A leucine ringed by binder side chains marks this site on the target, a PqqD family protein from Streptomyces. The site also includes a phenylalanine and an acidic loop, and the binder is a helical miniprotein of 67 residues.

Target sequence: MSVRDDRHRRPQRAWTRTGDPRHWQLIVQEHPVFGDDRLSLTARGVFAQITAVPVGEVFTASTLAAGTDDDVSVVQAGLAELETHGYLEEAAR

Starting binder sequence: SNGYISDAEIEYYFREFFKAAKEKDLKRLEELLKILEKRKREAKKKLPSLSGVILKTKEMIEFLRAQ

Structure prediction before any mutation:
């Protein structure tokens, strides 16, 4: 897949959590992700994996998938859902 | 049979996690983790949803043990 030859894509995208603390509370509240019926269970699982990443650290589909023995492409699809719905922002702007 | 994990089963695990976490029920979380890890070993497909609830359950257990 190459968008530079007509379809070259950027190098693997990297994300951080958004700054909204309501997105990232872990402890006693039902997580807002599970009230968001726009998200697949895959995206909800990826969200849970992200909660293990320290706040402020950058992650990619590859780093998450390596930690859980999941397929990178499936993790990437979950990340794209989360970004689309406002839970993630691209790093390195 | 039991290598297939339905969406309903995954939803049940998330619900049980949130219930036990809300109650700060460490024993129940530990029991849930054993169930989840067994299911991951049985699963025929890699499921990021199952991986996610396992990781979250481990983190909550560690958080509660440190309190």
């Amino acid at each position: 897949m190459s968008v530079r030859d007509d379809r070259h894509r950027r190098p693997q995208r990297a994300w951080t959590r958004t700054g909204d603390p309501r997105h990232w509370q872990l402890i006693v509240q039902e997580h807002p992700v599970f009230g968001d019926d726009r998200l697949s269970l895959t995206a909800r699982g990826v969200f849970a994996q992200i909660t293990a990443v320290p706040v402020g650290e950058v992650f990619t589909a590859s780093t998450l998938a390596a930690g859980t023995d999941d397929d990178v492409s499936v993790v990437q699809a979950g990340l794209a859902e989360l970004e689309t719905h406002g839970y993630l922002e691209e790093a390195a702007r | 049979s039991n290598g297939y994990i339905s969406d309903a089963e995954i939803e049940y695990y998330f619900r049980e996690f949130f219930k036990a976490a809300k109650e700060k029920d460490l024993k129940r979380l530990e029991e849930l983790l054993k169930i989840l890890e067994k299911r991951k070993r049985e699963a025929k497909k890699k499921l990021p949803s199952l991986s996610g609830v396992i990781l979250k359950t481990k983190e909550m257990i560690e958080f509660l043990r440190a309190q």

All structures and all changes in binding described here are computed estimates, not measurements. Each candidate makes one or more swaps in the template, meaning the best binder so far.

The first candidate swaps Pro48 to Phe at the start of binder helix 3. The proline rests against target Thr42, Asp70 and Val74, and its backbone hydrogen-bonds to target Gln49. Predicted binding is reduced. The candidate has no reliable placement on the target, but a large aromatic ring may fit poorly where the compact proline sits.

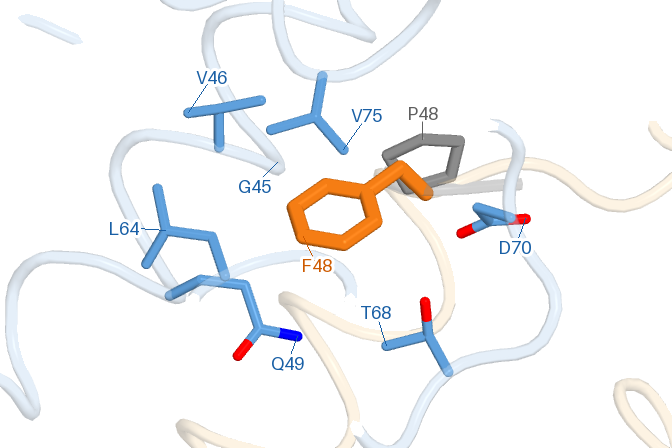
Pro48 to Phe, with the old side chain gray, the new one orange, and target residues including Gln49, Asp70 and Val75 blue. In every panel, a dashed line is a polar contact in that particular model; a bond that most other predictions lack is treated as absent in the text.

Ser51 to Asp changes a helix 3 residue that touches target Thr68 and hydrogen-bonds to target Asp70. Predicted affinity falls sharply. The new contacts are uncertain, though replacing a hydroxyl donor with a negative charge beside an aspartate probably turns attraction into repulsion.

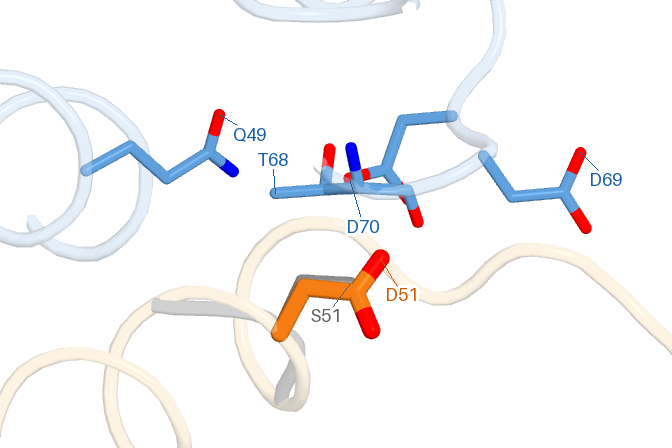
Ser51 to Asp, overlaid on the template's pose beside target Thr68, Asp69 and Asp70.

The next candidate pairs Phe18 to Arg with Lys40 to Leu. Phe18, on helix 1, lies against target Glu30 and Phe34, while Lys40, on helix 2, hydrogen-bonds to the backbone of target Thr68. The pair is predicted to destabilize the complex greatly. No dependable arrangement emerges, and losing either the aromatic packing or the lysine's amine could be responsible.

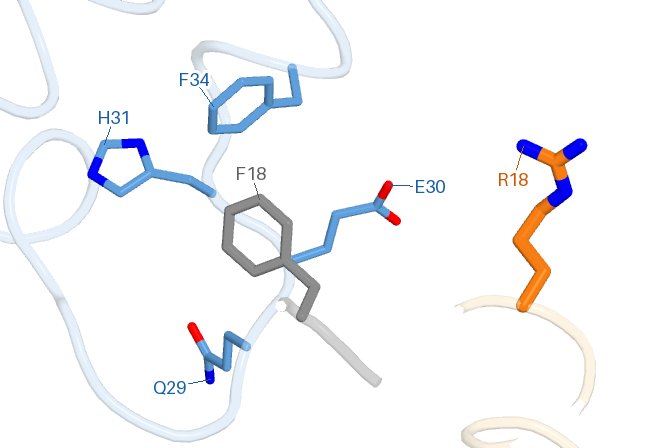
Phe18 to Arg, superimposed on the template's pose near target Glu30 and Phe34.

Leu47 to Ile comes with Ser49 to Thr. Leu47, in the loop before helix 3, only grazes target Asp70, and Ser49, in that helix, meets target Leu41. Predicted affinity decreases steeply, and the binding geometry is unresolved. Both new side chains branch next to the backbone, which might crowd the turn into the helix.

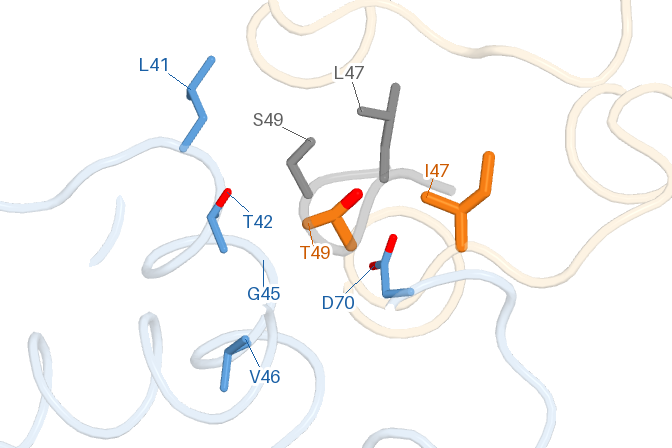
Ser49 to Thr and Leu47 to Ile, with target Leu41, Thr42 and Asp70.

Another candidate combines Asp7 to Asn, Phe18 to Tyr and Leu47 to His. Asp7, on helix 1, touches target Leu41, Phe18 meets target Glu30 and Phe34, and Leu47 brushes target Asp70. Predicted binding is much reduced. Without a trustworthy structure, the effects of the lost charge, the added hydroxyl and the more polar loop cannot be separated.

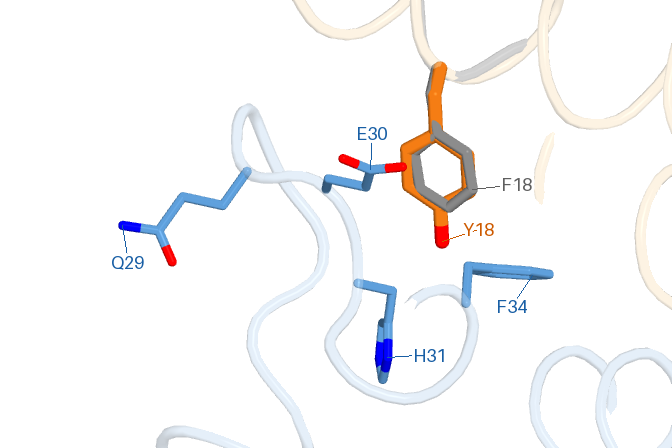
Phe18 to Tyr, laid over the template's pose near target Glu30, His31 and Phe34.

Lys46 to His and Pro48 to His alter the loop and the start of helix 3. Lys46 lies along target Asp69 and Asp70, forming a salt bridge with the former, and Pro48 sits by target Thr42, Asp70 and Val74. Predicted affinity falls a long way. Neither histidine can be placed with confidence, but a mostly neutral ring is likely a poor substitute for either the charge or the proline.

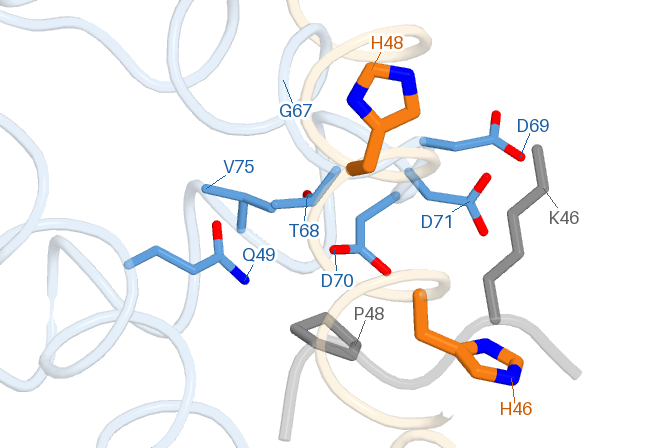
Pro48 to His and Lys46 to His, overlaid on the template's pose by target Gln49, Asp69 and Asp70.

Within helix 3, Pro48 to Asn, Ser49 to Thr and Leu55 to Thr are made together. Besides the proline's contacts, these positions cover target Leu41 through Ser49 and target Gln49 through Leu55. The set is predicted to diminish binding severely. Its contacts are unclear, although giving up proline and leucine for polar residues may cost both packing and helix stability.

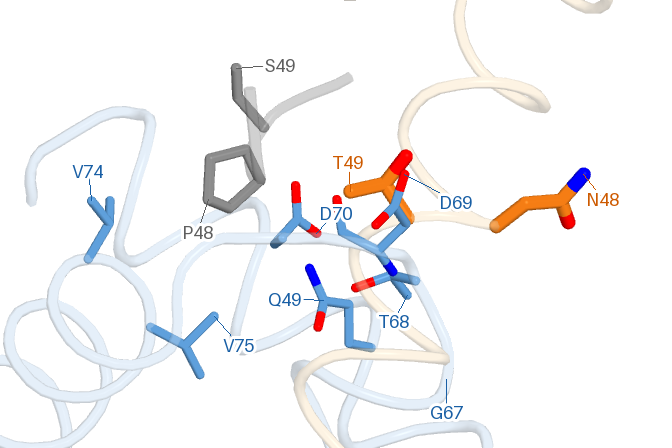
Pro48 to Asn and Ser49 to Thr, set on the template's pose near target Gln49, Asp70 and Val74.

Pro48 to Trp puts the largest side chain at the position facing target Thr42, Asp70 and Val74. Predicted affinity decreases. As with phenylalanine, no firm binding geometry results, and extra nonpolar surface apparently fails to make up for the proline's shape and rigidity.

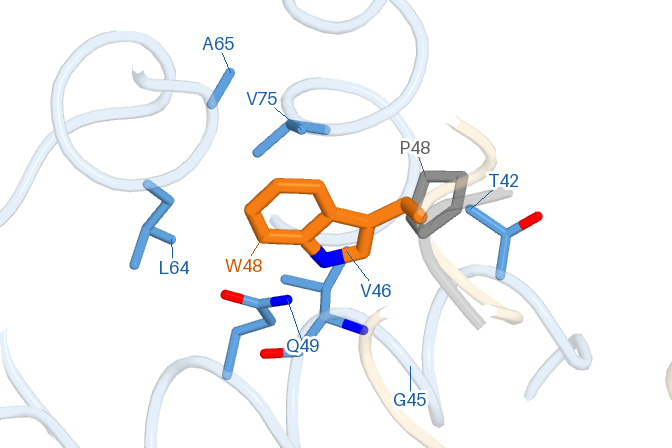
Pro48 to Trp, with target Thr42, Val46, Gln49 and Val75.

Leu47 to Ala is joined by Met60 to Lys. The loop leucine skims target Asp70, and the methionine, on helix 3, leans on target Ile27. Predicted binding is heavily reduced, so the starting binder remains the template. The placement is uncertain; a charge beside the isoleucine could be costly, as could a loop with less internal support.

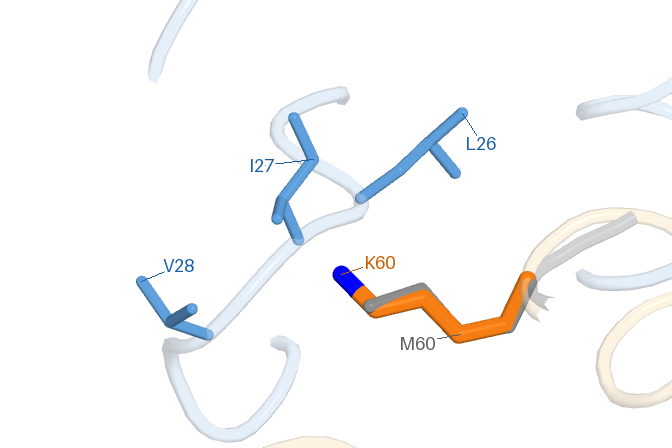
Met60 to Lys, superimposed on the template's pose beside target Leu26, Ile27 and Val28.

Ala21 to Trp accompanies Leu55 to Val. Ala21, on helix 1, hardly reaches target Val28, and Leu55 lies against target Gln49. Predicted affinity rises, and both swaps enter the template. Trp21 covers target Ile27 and Val28, while Val55 keeps the glutamine contact. Binder Lys56 now touches target Thr51 and takes over from binder Glu59 in hydrogen-bonding to it. The tryptophan's added packing is a plausible cause, but neither swap is tested alone.

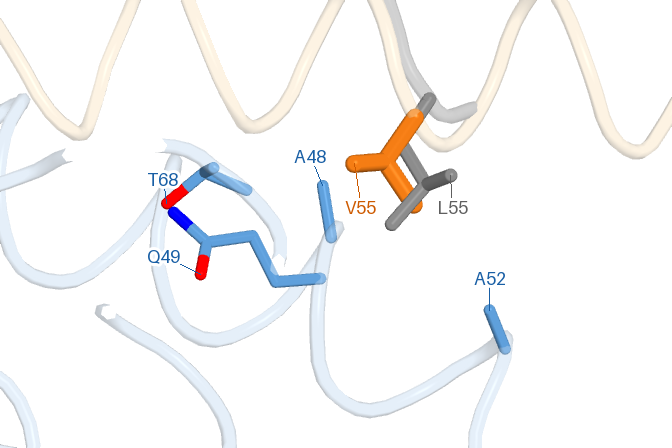
Leu55 to Val, with target Ala48, Gln49 and Ala52.

On helix 1, Phe14 to His is paired with Lys22 to Asn. Phe14 rests on target Phe34, whereas Lys22 has no lasting contact with the target. These swaps are predicted to destabilize the complex strongly. The structure is too uncertain to show why, though a smaller, polar ring may be a poor partner for the target's phenylalanine.

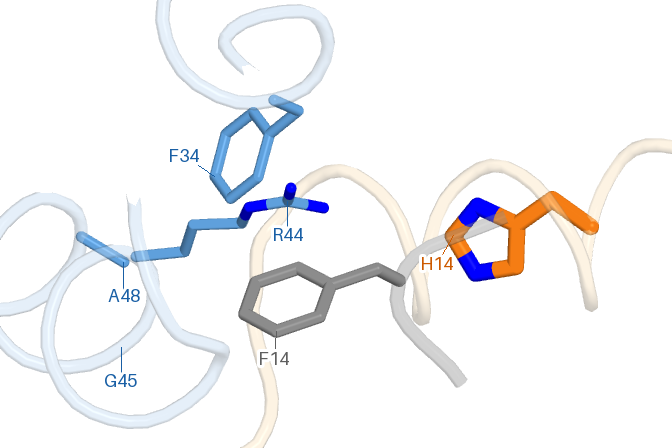
Phe14 to His, laid over the template's pose near target Phe34, Arg44 and Ala48.

The following candidate carries Phe17 to Ile, Leu47 to Phe and Glu59 to Leu. Phe17, on helix 1, makes no consistent target contact, Leu47 grazes target Asp70, and Glu59, on helix 3, touches target Ala52. Predicted binding is improved, and this becomes the template. Leu59 reaches both Thr51 and Ala52 of the target, while Ile17 and Phe47 add no contacts. Binder Lys56 leaves target Thr51 to hydrogen-bond with the backbone of target Ile27. A nonpolar residue at binder position 59 plausibly suits the nearby methyl groups, though the other swaps may contribute.

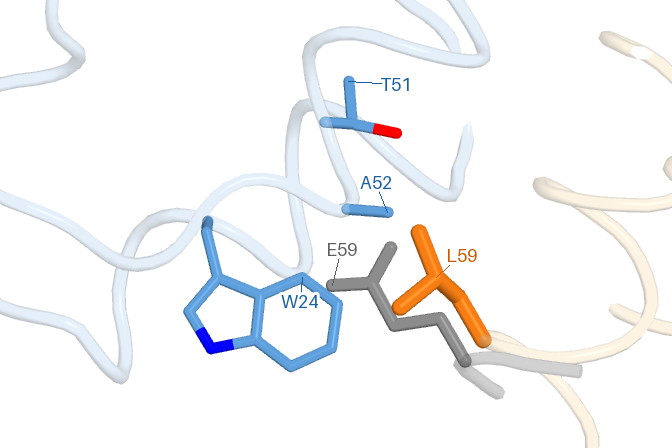
Glu59 to Leu, with target Trp24, Thr51 and Ala52.

Asp7 to Val, Ile10 to Tyr and Phe18 to Ser all lie on helix 1. Asp7 and Ile10 touch target Leu41, and Phe18 now sits against target Gln29 and Phe34. Predicted affinity decreases greatly, with no clear docking position. Serine presumably cannot replace the aromatic packing, and the other swaps may disturb the fit around the leucine.

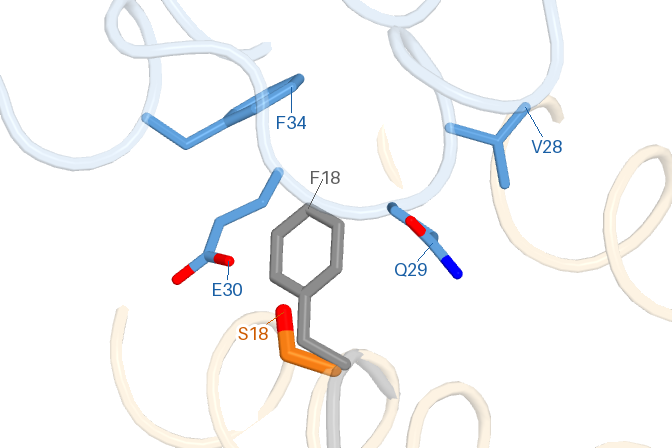
Phe18 to Ser, overlaid on the template's pose near target Gln29 and Phe34.

Pro48 to Gln replaces a ring that in this template contacts target Thr42, Asp70, Val74 and Val75, with its backbone still bonded to target Gln49. Predicted binding is sharply reduced. The new contacts cannot be assigned, but a flexible polar chain offers neither rigidity nor much nonpolar surface, which may be why it costs more than the aromatic swaps do in the earlier template.

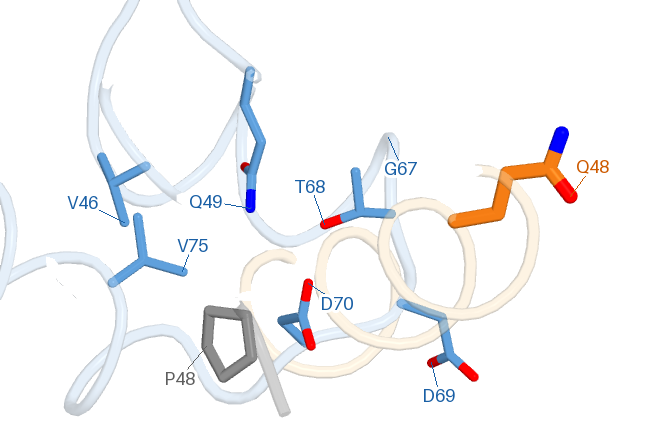
Pro48 to Gln, set on the template's pose among target Gln49, Asp70 and Val75.

Asp7 to Leu changes a single helix 1 residue bordering target Leu41. The swap is predicted to diminish binding greatly, and the complex has no well-defined arrangement. Contact with a leucine does not explain a preference for aspartate; one possibility is that the acid benefits from the positive charge of nearby target Arg44.

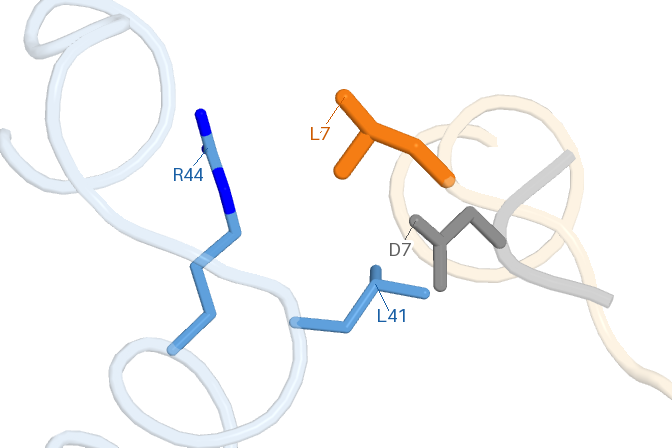
Asp7 to Leu, with target Leu41 and Arg44.

A turn further along the helix, Glu11 to Asp shortens another side chain lying against target Leu41. Predicted affinity falls steeply. Asp11 makes only glancing contact with target Leu41 and Arg44, and binder Lys56 loses its packing against target Phe34. Since the charge is the same, glutamate's reach or its greater preference for helices probably matters.

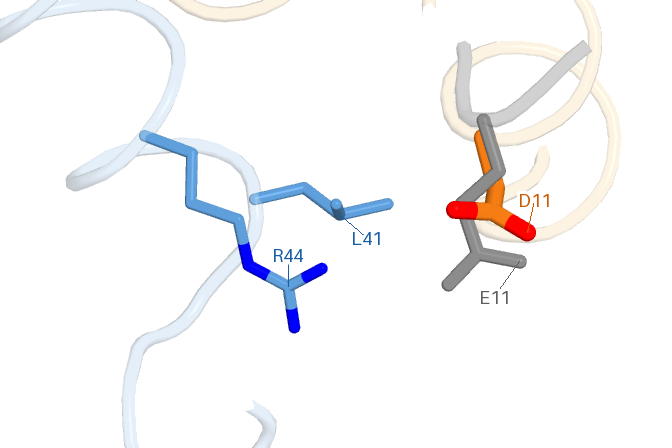
Glu11 to Asp, beside target Leu41 and Arg44.

Phe47 to Leu, which restores the starting loop residue, is combined with Lys56 to Leu. Phe47 brushes target Asp70, while Lys56, on helix 3, touches target Val28 and Phe34 and hydrogen-bonds to the backbone of target Ile27. Predicted affinity increases, and the template takes both swaps. Leu56 settles against target Phe34 and Ala48, Leu47 stays at the margin, and binder Leu59 loses contact with target Ala52. Removing a charge from nonpolar surroundings may outweigh the lost hydrogen bond, although the loop swap could also help.

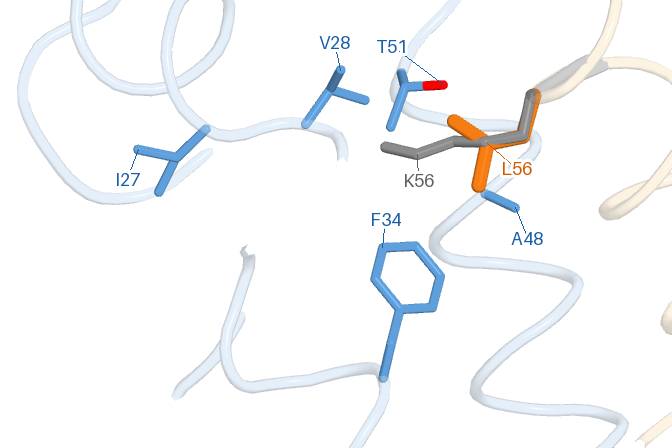
Lys56 to Leu, with target Ile27, Val28, Phe34 and Ala48.

Leu59 to Val shortens a helix 3 side chain that now rests only on target Thr51. The swap is predicted to stabilize the complex and is kept. Val59 contacts both Thr51 and Ala52 of the target, suggesting that the smaller side chain fits this surface more closely.

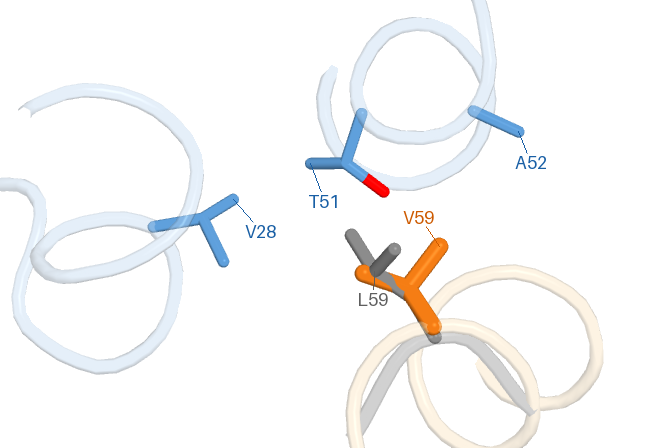
Leu59 to Val, with target Val28, Thr51 and Ala52.

This candidate is the best overall, with a confidently modelled interface and greatly improved predicted binding relative to the start. It carries Phe17 to Ile, Ala21 to Trp, Leu55 to Val, Lys56 to Leu and Glu59 to Val.

Final binder sequence: SNGYISDAEIEYYFREIFKAWKEKDLKRLEELLKILEKRKREAKKKLPSLSGVIVLTKVMIEFLRAQ

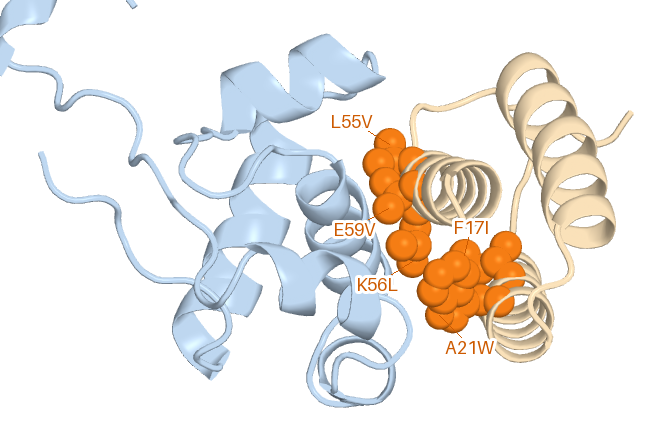
The whole final complex, with the target pale blue, the binder pale orange and the side chains that differ from the start as orange spheres.

Against this target, the predictions favor nonpolar cover over its Val28, Phe34, Ala48, Thr51 and Ala52. The binder supplies this with aromatic Phe14 and Phe18 on helix 1 and aliphatic Leu56 and Val59 on helix 3. Alongside them, binder Trp21 ends up packed against and hydrogen-bonded to target Gln29, and binder Val55 meets target Gln49. Among the retained swaps, only valine over leucine at position 59 is tested in isolation. Candidates with more polar residues at binder positions 14, 18 or 60 all have much lower predicted affinity, though each carries other swaps too.

Around target Leu41, the predictions favor keeping binder Asp7, Ile10, Glu11 and Ser49, and avoiding leucine at position 7 or a shorter acid at position 11. Near the acidic loop, they favor a compact proline at binder position 48 over an aromatic or polar replacement. They also favor positive charges and hydrogen-bond donors there: binder Lys40 for the backbone of target Thr68, binder Lys46 for target Asp69, and binder Ser51 for target Asp70. The lysines are changed only in combination, so the clearest warning is against a negative charge in place of that serine.